Client: The target is the tail terminator: MRLDDPQATTALRQLLLKLVEGIPISTQLPREVTVPRIRIERVGGKDENRVTASPRFAIQIYAADGPAAERITGQLALALLEGEWPGTRTAAGHRLRGWEEESVMSFPDPDRTDLARWQILGRLRISKLRPA

My starting minibinder is: SEVIRILKMLAELVKDEKKVAAKLRKYIKKYGSLGSSSSGGGLYPKKDRDAIILALGMAMDAKYNPEVDRLAFKAVKLLEAQ

A model of the two together, with the target as the first chain:
Amino acid sequence: MRLDDPQATTALRQLLLKLVEGIPISTQLPREVTVPRIRIERVGGKDENRVTASPRFAIQIYAADGPAAERITGQLALALLEGEWPGTRTAAGHRLRGWEEESVMSFPDPDRTDLARWQILGRLRISKLRPA
Amino acid sequence: SEVIRILKMLAELVKDEKKVAAKLRKYIKKYGSLGSSSSGGGLYPKKDRDAIILALGMAMDAKYNPEVDRLAFKAVKLLEAQ
């Protein structure tokens, strides 16, 4: 086992791709936003200790209307809380430890007023240890 | 001491993870008979603190278990405060 950067943004994207099928997930929005779409953004967070990172993420769900955005957001928030994925390893070898939800809210994008957006804010708990 | 008490609890909780449990039991055996009133002010040498912290991380990584996480986090915090 060795300490290494857990690549948490990549790890979260790969986790969300497993939890939600058929919805594109990226860190940056394309010029033309097709919906539904998920954007993830690392927005802070501190390590818990020498062996666990806890970066904070904004998970933003774009959809054509409020009910669609809320439905997808609710399904994703529930999938994050179900608990079967904690303990699995990322592609880089780091164990996912859990998700700590901080908020779930409607969060309109002022630059895309024709779309609805919801946000899940939380922390991804992820091990800084990997197999050598 | 409190660290050793936690290590004993964790070794039982992760006993089916043989390698991890053995690492925890190594330090239970090394420090468990000294008690909190023993010499040296109860501090762990840096080499052993680092090894115990890694073993605690391995215990948290062995299987998702909120009780293991809570106990291991507490022990890591105590060792880092030393």
């Amino acid at each position: 086992m060795r300490l290494d950067d857990p690549q948490a943004t990549t790890a979260l994207r790969q986790l969300l791709l497993k939890l939600v099928e058929g919805i594109p997930i990226s860190t940056q929005l394309p010029r033309e936003v097709t919906v539904p779409r998920i954007r993830i953004e690392r927005v802070g967070g501190k390590d818990e200790n020498r062996v666990t990172a806890s970066p904070r993420f904004a998970i933003q769900i774009y959809a054509a209307d409020g009910p669609a955005a809320e439905r997808i957001t609710g399904q994703l928030a529930l999938a994050l809380l179900e608990g079967e994925w904690p303990g699995t390893r990322t592609a880089a070898g780091h164990r996912l430890r859990g998700w700590e939800e901080e908020s779930v809210m409607s969060f309109p994008d002022p630059d895309r007023t024709d779309l609805a957006r919801w946000q899940i804010l939380g922390r991804l708990r992820i091990s800084k240890l990997r197999p050598a | 001491s409190e660290v050793i008490r936690i290590l004993k609890m964790l070794a039982e909780l992760v006993k089916d993870e043989k390698k991890v449990a053995a690492k925890l039991r190594k330090y239970i055996k090394k420090y468990g008979s000294l008690g909190s009133s023993s010499s040296g002010g109860g501090l762990y040498p840096k080499k052993d603190r680092d090894a115990i912290i890694l073993a605690l991380g391995m215990a948290m990584d062995a299987k998702y278990n909120p009780e293991v996480d809570r106990l291991a986090f507490k022990a890591v915090k105590l060792l880092e405060a030393q």

Consultant: All structures and binding outcomes here are computed predictions, not laboratory measurements.

Client: The first round changes M to A at position 58 and D to A at position 69. M58 touches target M1, and D69 forms salt bridges with target R97 and R125. Is the variant a weaker or stronger partner?

Consultant: Weaker, the prediction suggests, with no reliable bound structure. Losing the salt bridges may matter, but either mutation could be responsible.

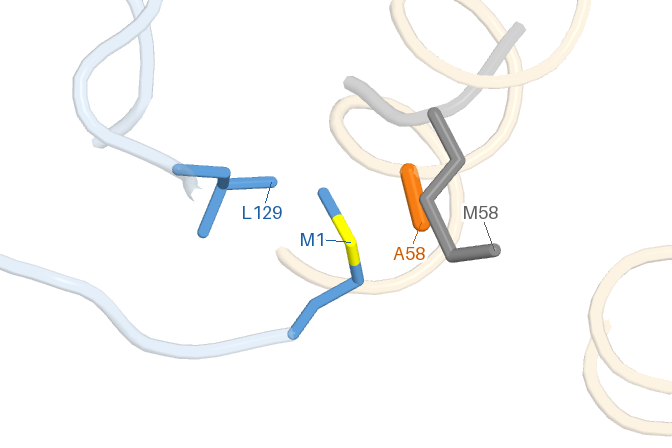
M to A at position 58 near target M1 and L129, with the old side chain gray, the new one orange and target residues blue. Only one of the repeated predictions is pictured each time, with dashes for its possible hydrogen bonds; the text counts only contacts that most of the models share.

Client: Binder Y64 rests against target P86 and R97. Say whether Y to E at position 64 raises binding.

Consultant: It doesn't; it lowers predicted binding and leaves the binder's placement uncertain. Charged glutamate probably suits the nonpolar proline surface poorly.

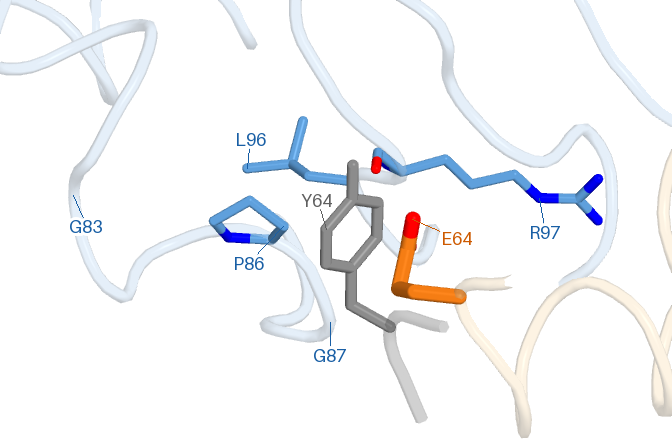
Y to E at position 64, near target P86, G87 and R97.

Client: Next come L to S at position 34 and L to N at position 54. L34 has no lasting target contact, while L54 grazes target L3 and L129. True or false: this binds less well than the parent sequence, our best so far.

Consultant: True, as modelled, and no dependable complex emerges. Making both leucines polar might cost packing within the binder or against the target.

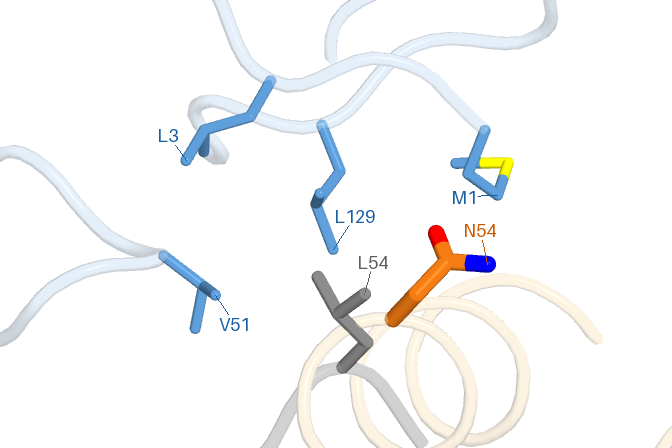
L to N at position 54, near target L3 and L129.

Client: Take D to N at position 61 and E to Q at position 80. D61 contacts target R95, R97 and S127; E80 hydrogen-bonds to target R50's backbone. I need to match the parent sequence at least. Does this clear that bar?

Consultant: No, it is predicted to fall short, without a clear binding pose. Removing two negative charges plausibly reduces attraction to these arginines.

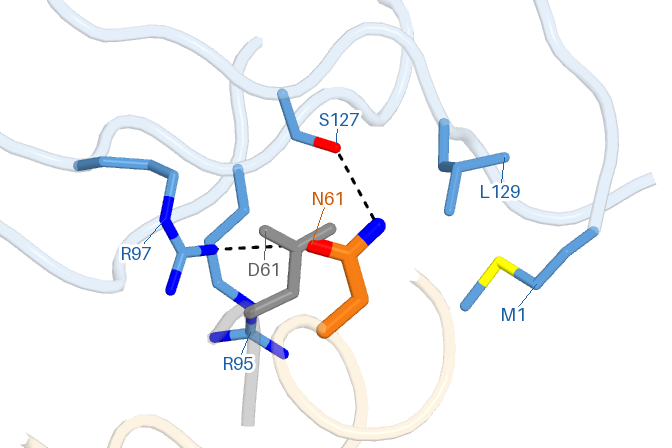
D to N at position 61, near target R95, R97 and S127.

Client: Binder F73 lies against target E48. Does F to N at position 73 make a weaker or stronger partner?

Consultant: Much stronger, by prediction, so this becomes the parent sequence. N73 hydrogen-bonds to target N49, which binder E80 now touches too. This polar loop seems to prefer a hydrogen-bonding partner over a hydrophobic ring.

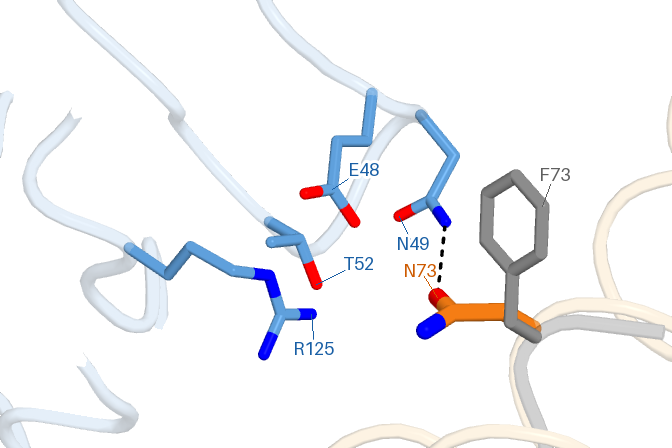
F to N at position 73, near target E48 and N49.

Client: Binder G57 only brushes target V51, R97 and L129, and Y64 meets target P86 and R97. Say whether G to A at position 57 with Y to F at position 64 raises binding.

Consultant: It does in the prediction, and both carry forward. A57 nestles against target V51 and L129, F64 adds target G87, and binder D61 trades its salt bridge with target R97 for R89 and R95. A closer nonpolar fit is the likely benefit.

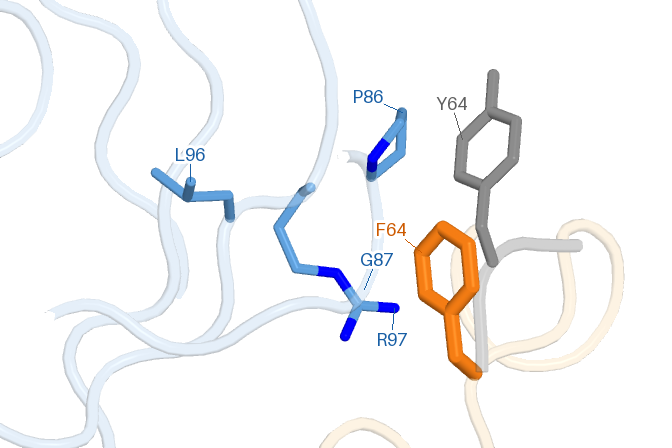
Y to F at position 64, near target P86, G87 and R97.

Client: Now M to Q at position 60 and F to Y at position 64. Both old residues touch target R97, and F64 also covers target P86 and G87. True or false: binding is weaker than in the parent sequence.

Consultant: True, it is computed to be far weaker. Q60 hydrogen-bonds to target R97, but Y64 loses that arginine and binder D69 loses its salt bridge to it. This round alone cannot separate the two mutations.

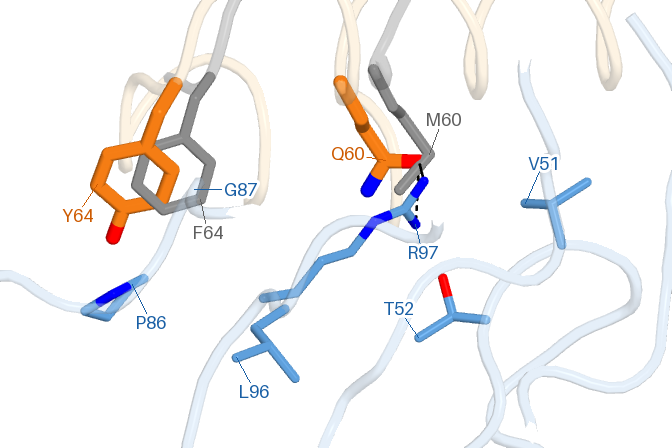
M to Q at position 60 and F to Y at position 64, near target V51, P86 and R97.

Client: Binder Y27, in the second helix, makes no consistent target contact. Is Y to F at position 27 at least as good as the parent sequence?

Consultant: Yes, it is predicted to surpass it, and is kept. F27 makes no consistent contact either, though binder F64 gains target R95. The contacts don't readily explain the improvement.

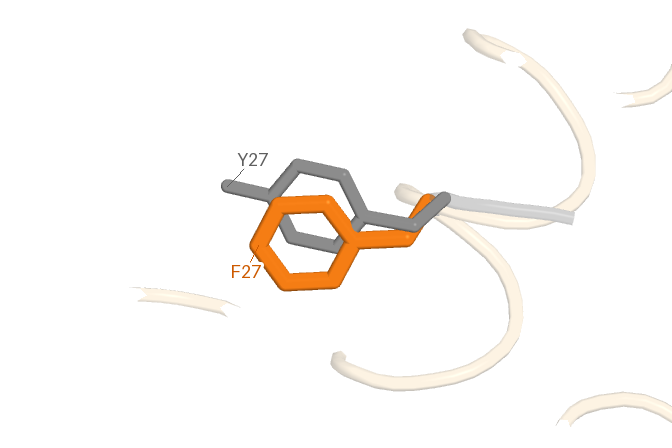
Y to F at position 27, with no target residue close enough to draw.

Client: Consider D to E at position 61 and E to Y at position 80. D61 pairs with target R89 and R95; E80 sits against target N49 and R50. Weaker or stronger?

Consultant: Far weaker, as modelled. E61 keeps both salt bridges, while Y80 still touches target R50 but loses its backbone hydrogen bond and the N49 contact. Lost charge at 80 and extra length at 61 could both contribute.

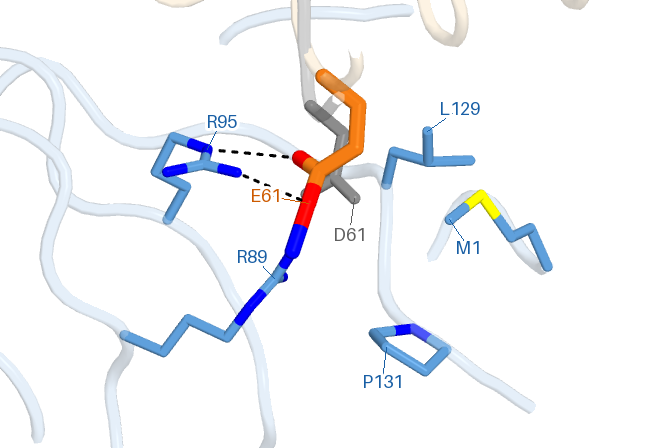
D to E at position 61, near target R89 and R95.

Client: Binder F64 touches target P86, G87, R95 and R97. Say whether F to Y at position 64 alone raises binding.

Consultant: It doesn't; predicted binding drops sharply. Y64 loses both arginines, and binder D61 swaps its salt bridges with target R89 and R95 for R97. The added hydroxyl apparently fits badly enough to shift neighboring contacts.

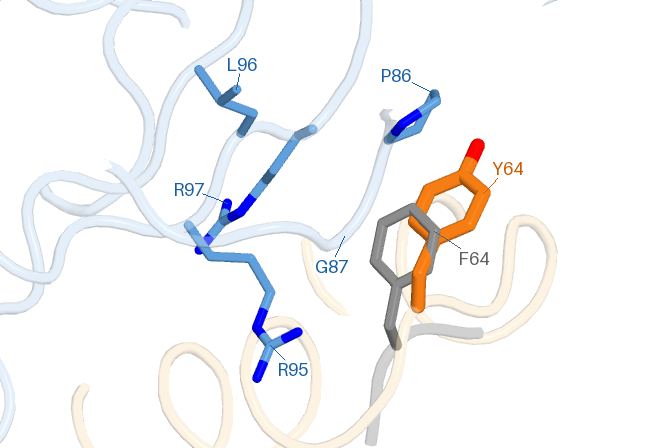
F to Y at position 64, near target P86, G87, R95 and R97.

Client: Next are L to F at position 54 and N to D at position 65. L54 skims target M1, L3 and L129; N65 has no stable target contact. True or false: the binder no longer binds as well.

Consultant: False; it is expected to bind better, and both mutations stay. F54 lies against target M1, R2, L3 and L129, while D65 finds no regular partner. The larger ring may fill that patch better, though its effect isn't isolated.

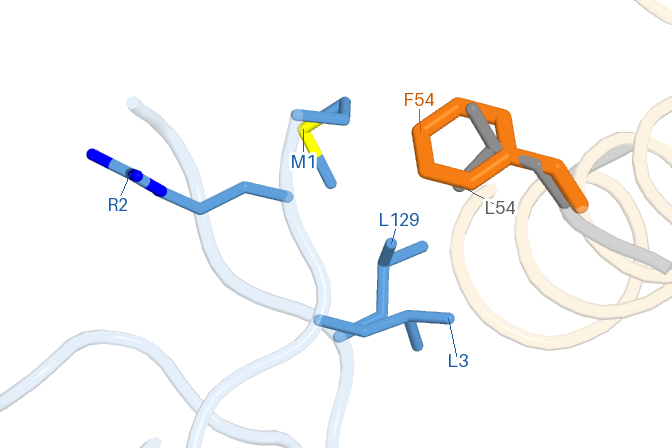
L to F at position 54, near target M1, R2, L3 and L129.

Client: Binder E80 touches target N49 and hydrogen-bonds to target R50's backbone. Does E to K at position 80 meet the bar the parent sequence sets?

Consultant: No, it is predicted to fall far short, with no trustworthy bound arrangement. Lysine probably loses the hydrogen bond and repels the arginine.

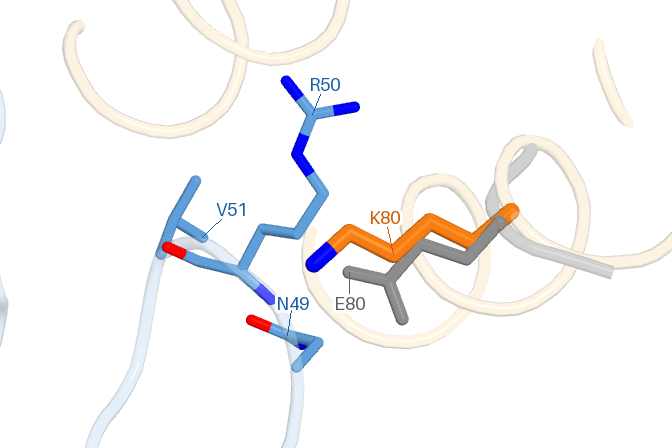
E to K at position 80, overlaid on the parent sequence's pose near target N49 and R50.

Client: Binder D50 forms a salt bridge with target R50. Is the partner weaker or stronger with D to E at position 50?

Consultant: Neither, by prediction, so D50 stays. E50 keeps the bridge, although binder I53 loses contact with that arginine. Either acid seems able to reach.

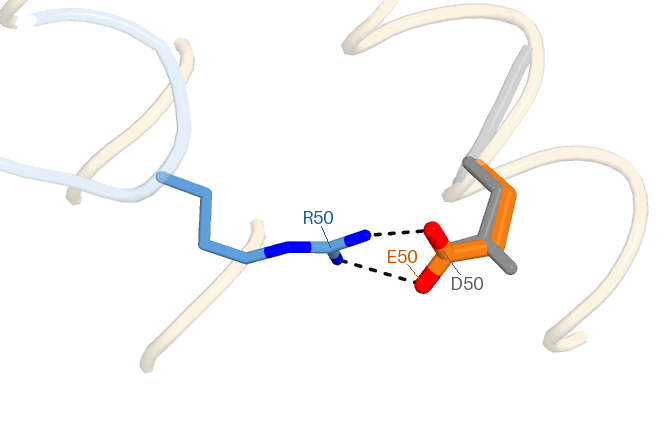
D to E at position 50, beside target R50.

Client: Binder D69 pairs with target R97 and R125. Say whether D to P at position 69 raises binding.

Consultant: It doesn't; computed binding falls steeply, and the pose is unresolved. Proline removes the charge and may also distort the fourth helix.

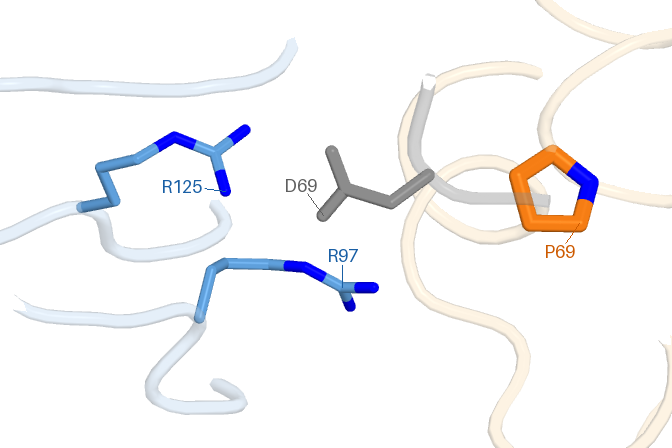
D to P at position 69, overlaid on the parent sequence's pose near target R97 and R125.

Client: Binder A57 tucks against target V51 and L129. True or false: A to I at position 57 weakens binding.

Consultant: True, and greatly, in the prediction. I57 additionally reaches target L3 and R50, but binder F54, D69 and N73 each lose a contact. The bulkier side chain probably wedges the surfaces apart.

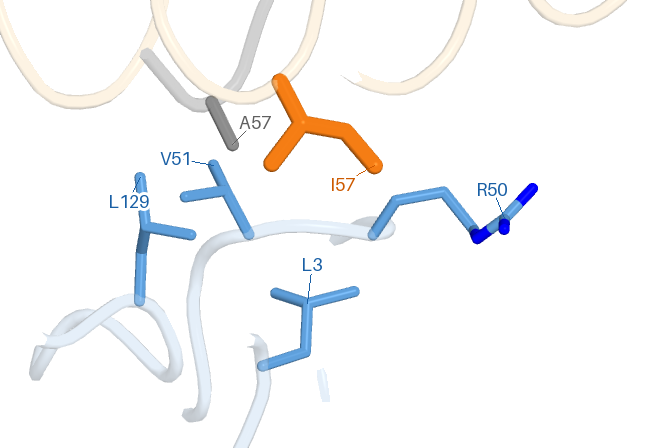
A to I at position 57, near target L3, R50, V51 and L129.

Client: Take F to L at position 64 and D to G at position 69. F64 covers target P86, G87 and R97; D69 bridges target R97 and R125. Does this at least equal the parent sequence?

Consultant: No, modelled binding is much weaker. L64 touches target G87 and R95, and G69 hardly reaches target R97. The missing salt bridges are a plausible cause, though leucine may contribute.

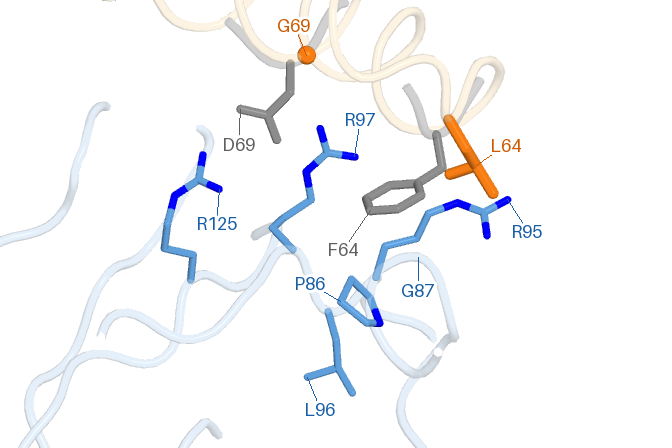
F to L at position 64 and D to G at position 69, near target P86, R97 and R125.

Client: Now I to L at position 53 and M to D at position 60. I53 leans on target R50; M60 contacts target V51 and the R97 backbone. Weaker or stronger?

Consultant: Much weaker, the prediction says. L53 keeps its contact, and D60 gains a salt bridge with target R97 but loses V51. A new charge pair may not repay the lost nonpolar packing, though neither mutation is tried alone.

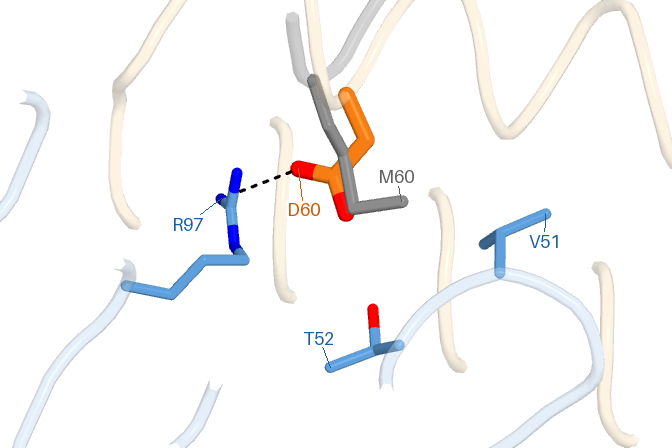
M to D at position 60, near target V51 and R97.

Client: Binder F64 meets target P86, G87 and R97, and N73 hydrogen-bonds to target N49 and T52. Say whether F to P at position 64 with N to D at position 73 raises binding.

Consultant: It doesn't; predicted binding is about level, so neither is kept. P64 touches target G87 and R95. D73 retains the hydrogen bonds and adds a salt bridge to target R97, while binder D69 loses target R125. Gains and losses may cancel.

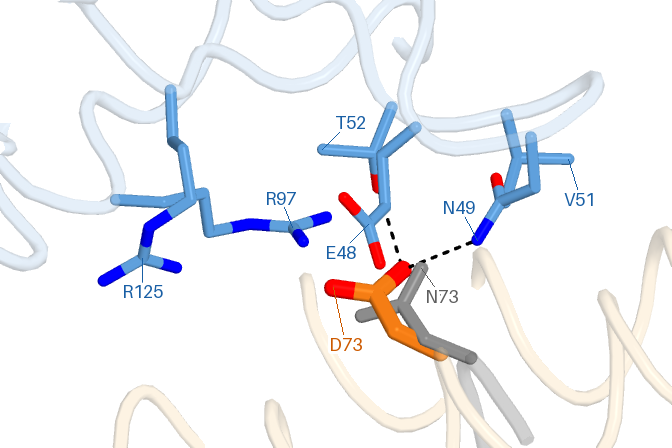
N to D at position 73, near target N49, T52 and R97.

Client: Binder D61 bridges target R89 and R95 and touches target M1 and L129. True or false: D to E at position 61 alone weakens binding.

Consultant: True, it is predicted to bind less well. E61 keeps those partners, but binder F54 loses target R2 and L3, and binder A57 loses target L129. The longer acid may nudge the third helix out of place.

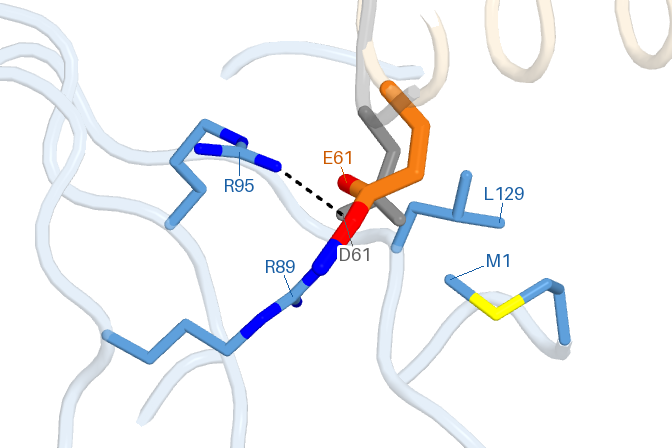
D to E at position 61, near target M1, R89, R95 and L129.

Client: Which design is best overall?

Consultant: The one carrying F27, F54, A57, F64, D65 and N73, predicted to bind far better than the start: SEVIRILKMLAELVKDEKKVAAKLRKFIKKYGSLGSSSSGGGLYPKKDRDAIIFALAMAMDAKFDPEVDRLANKAVKLLEAQ

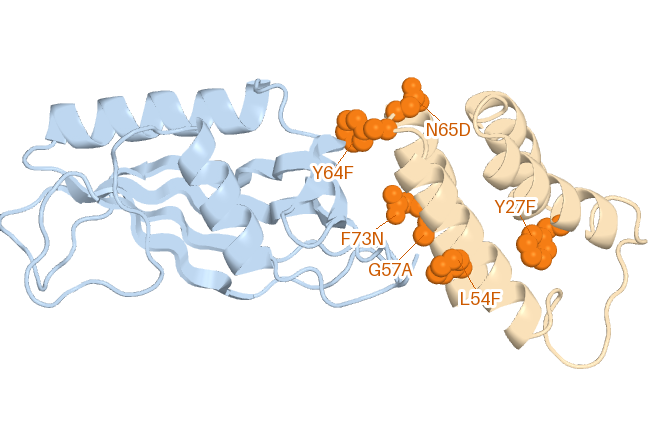
The final complex, with the target pale blue, the binder pale orange and changed side chains as orange spheres.

Client: What does this target want from a binder?

Consultant: The predictions favor acids facing its arginines: either acid at binder position 50, aspartate at 61 and 69, and glutamate at 80. They favor a small polar residue at 73 and nonpolar packing from F54, A57, M60 and F64, though support for F54 and M60 comes only from paired mutations. They argue against removing or reversing those negative charges, adding bulk at 57, lengthening the acid at 61, or placing tyrosine or glutamate at 64.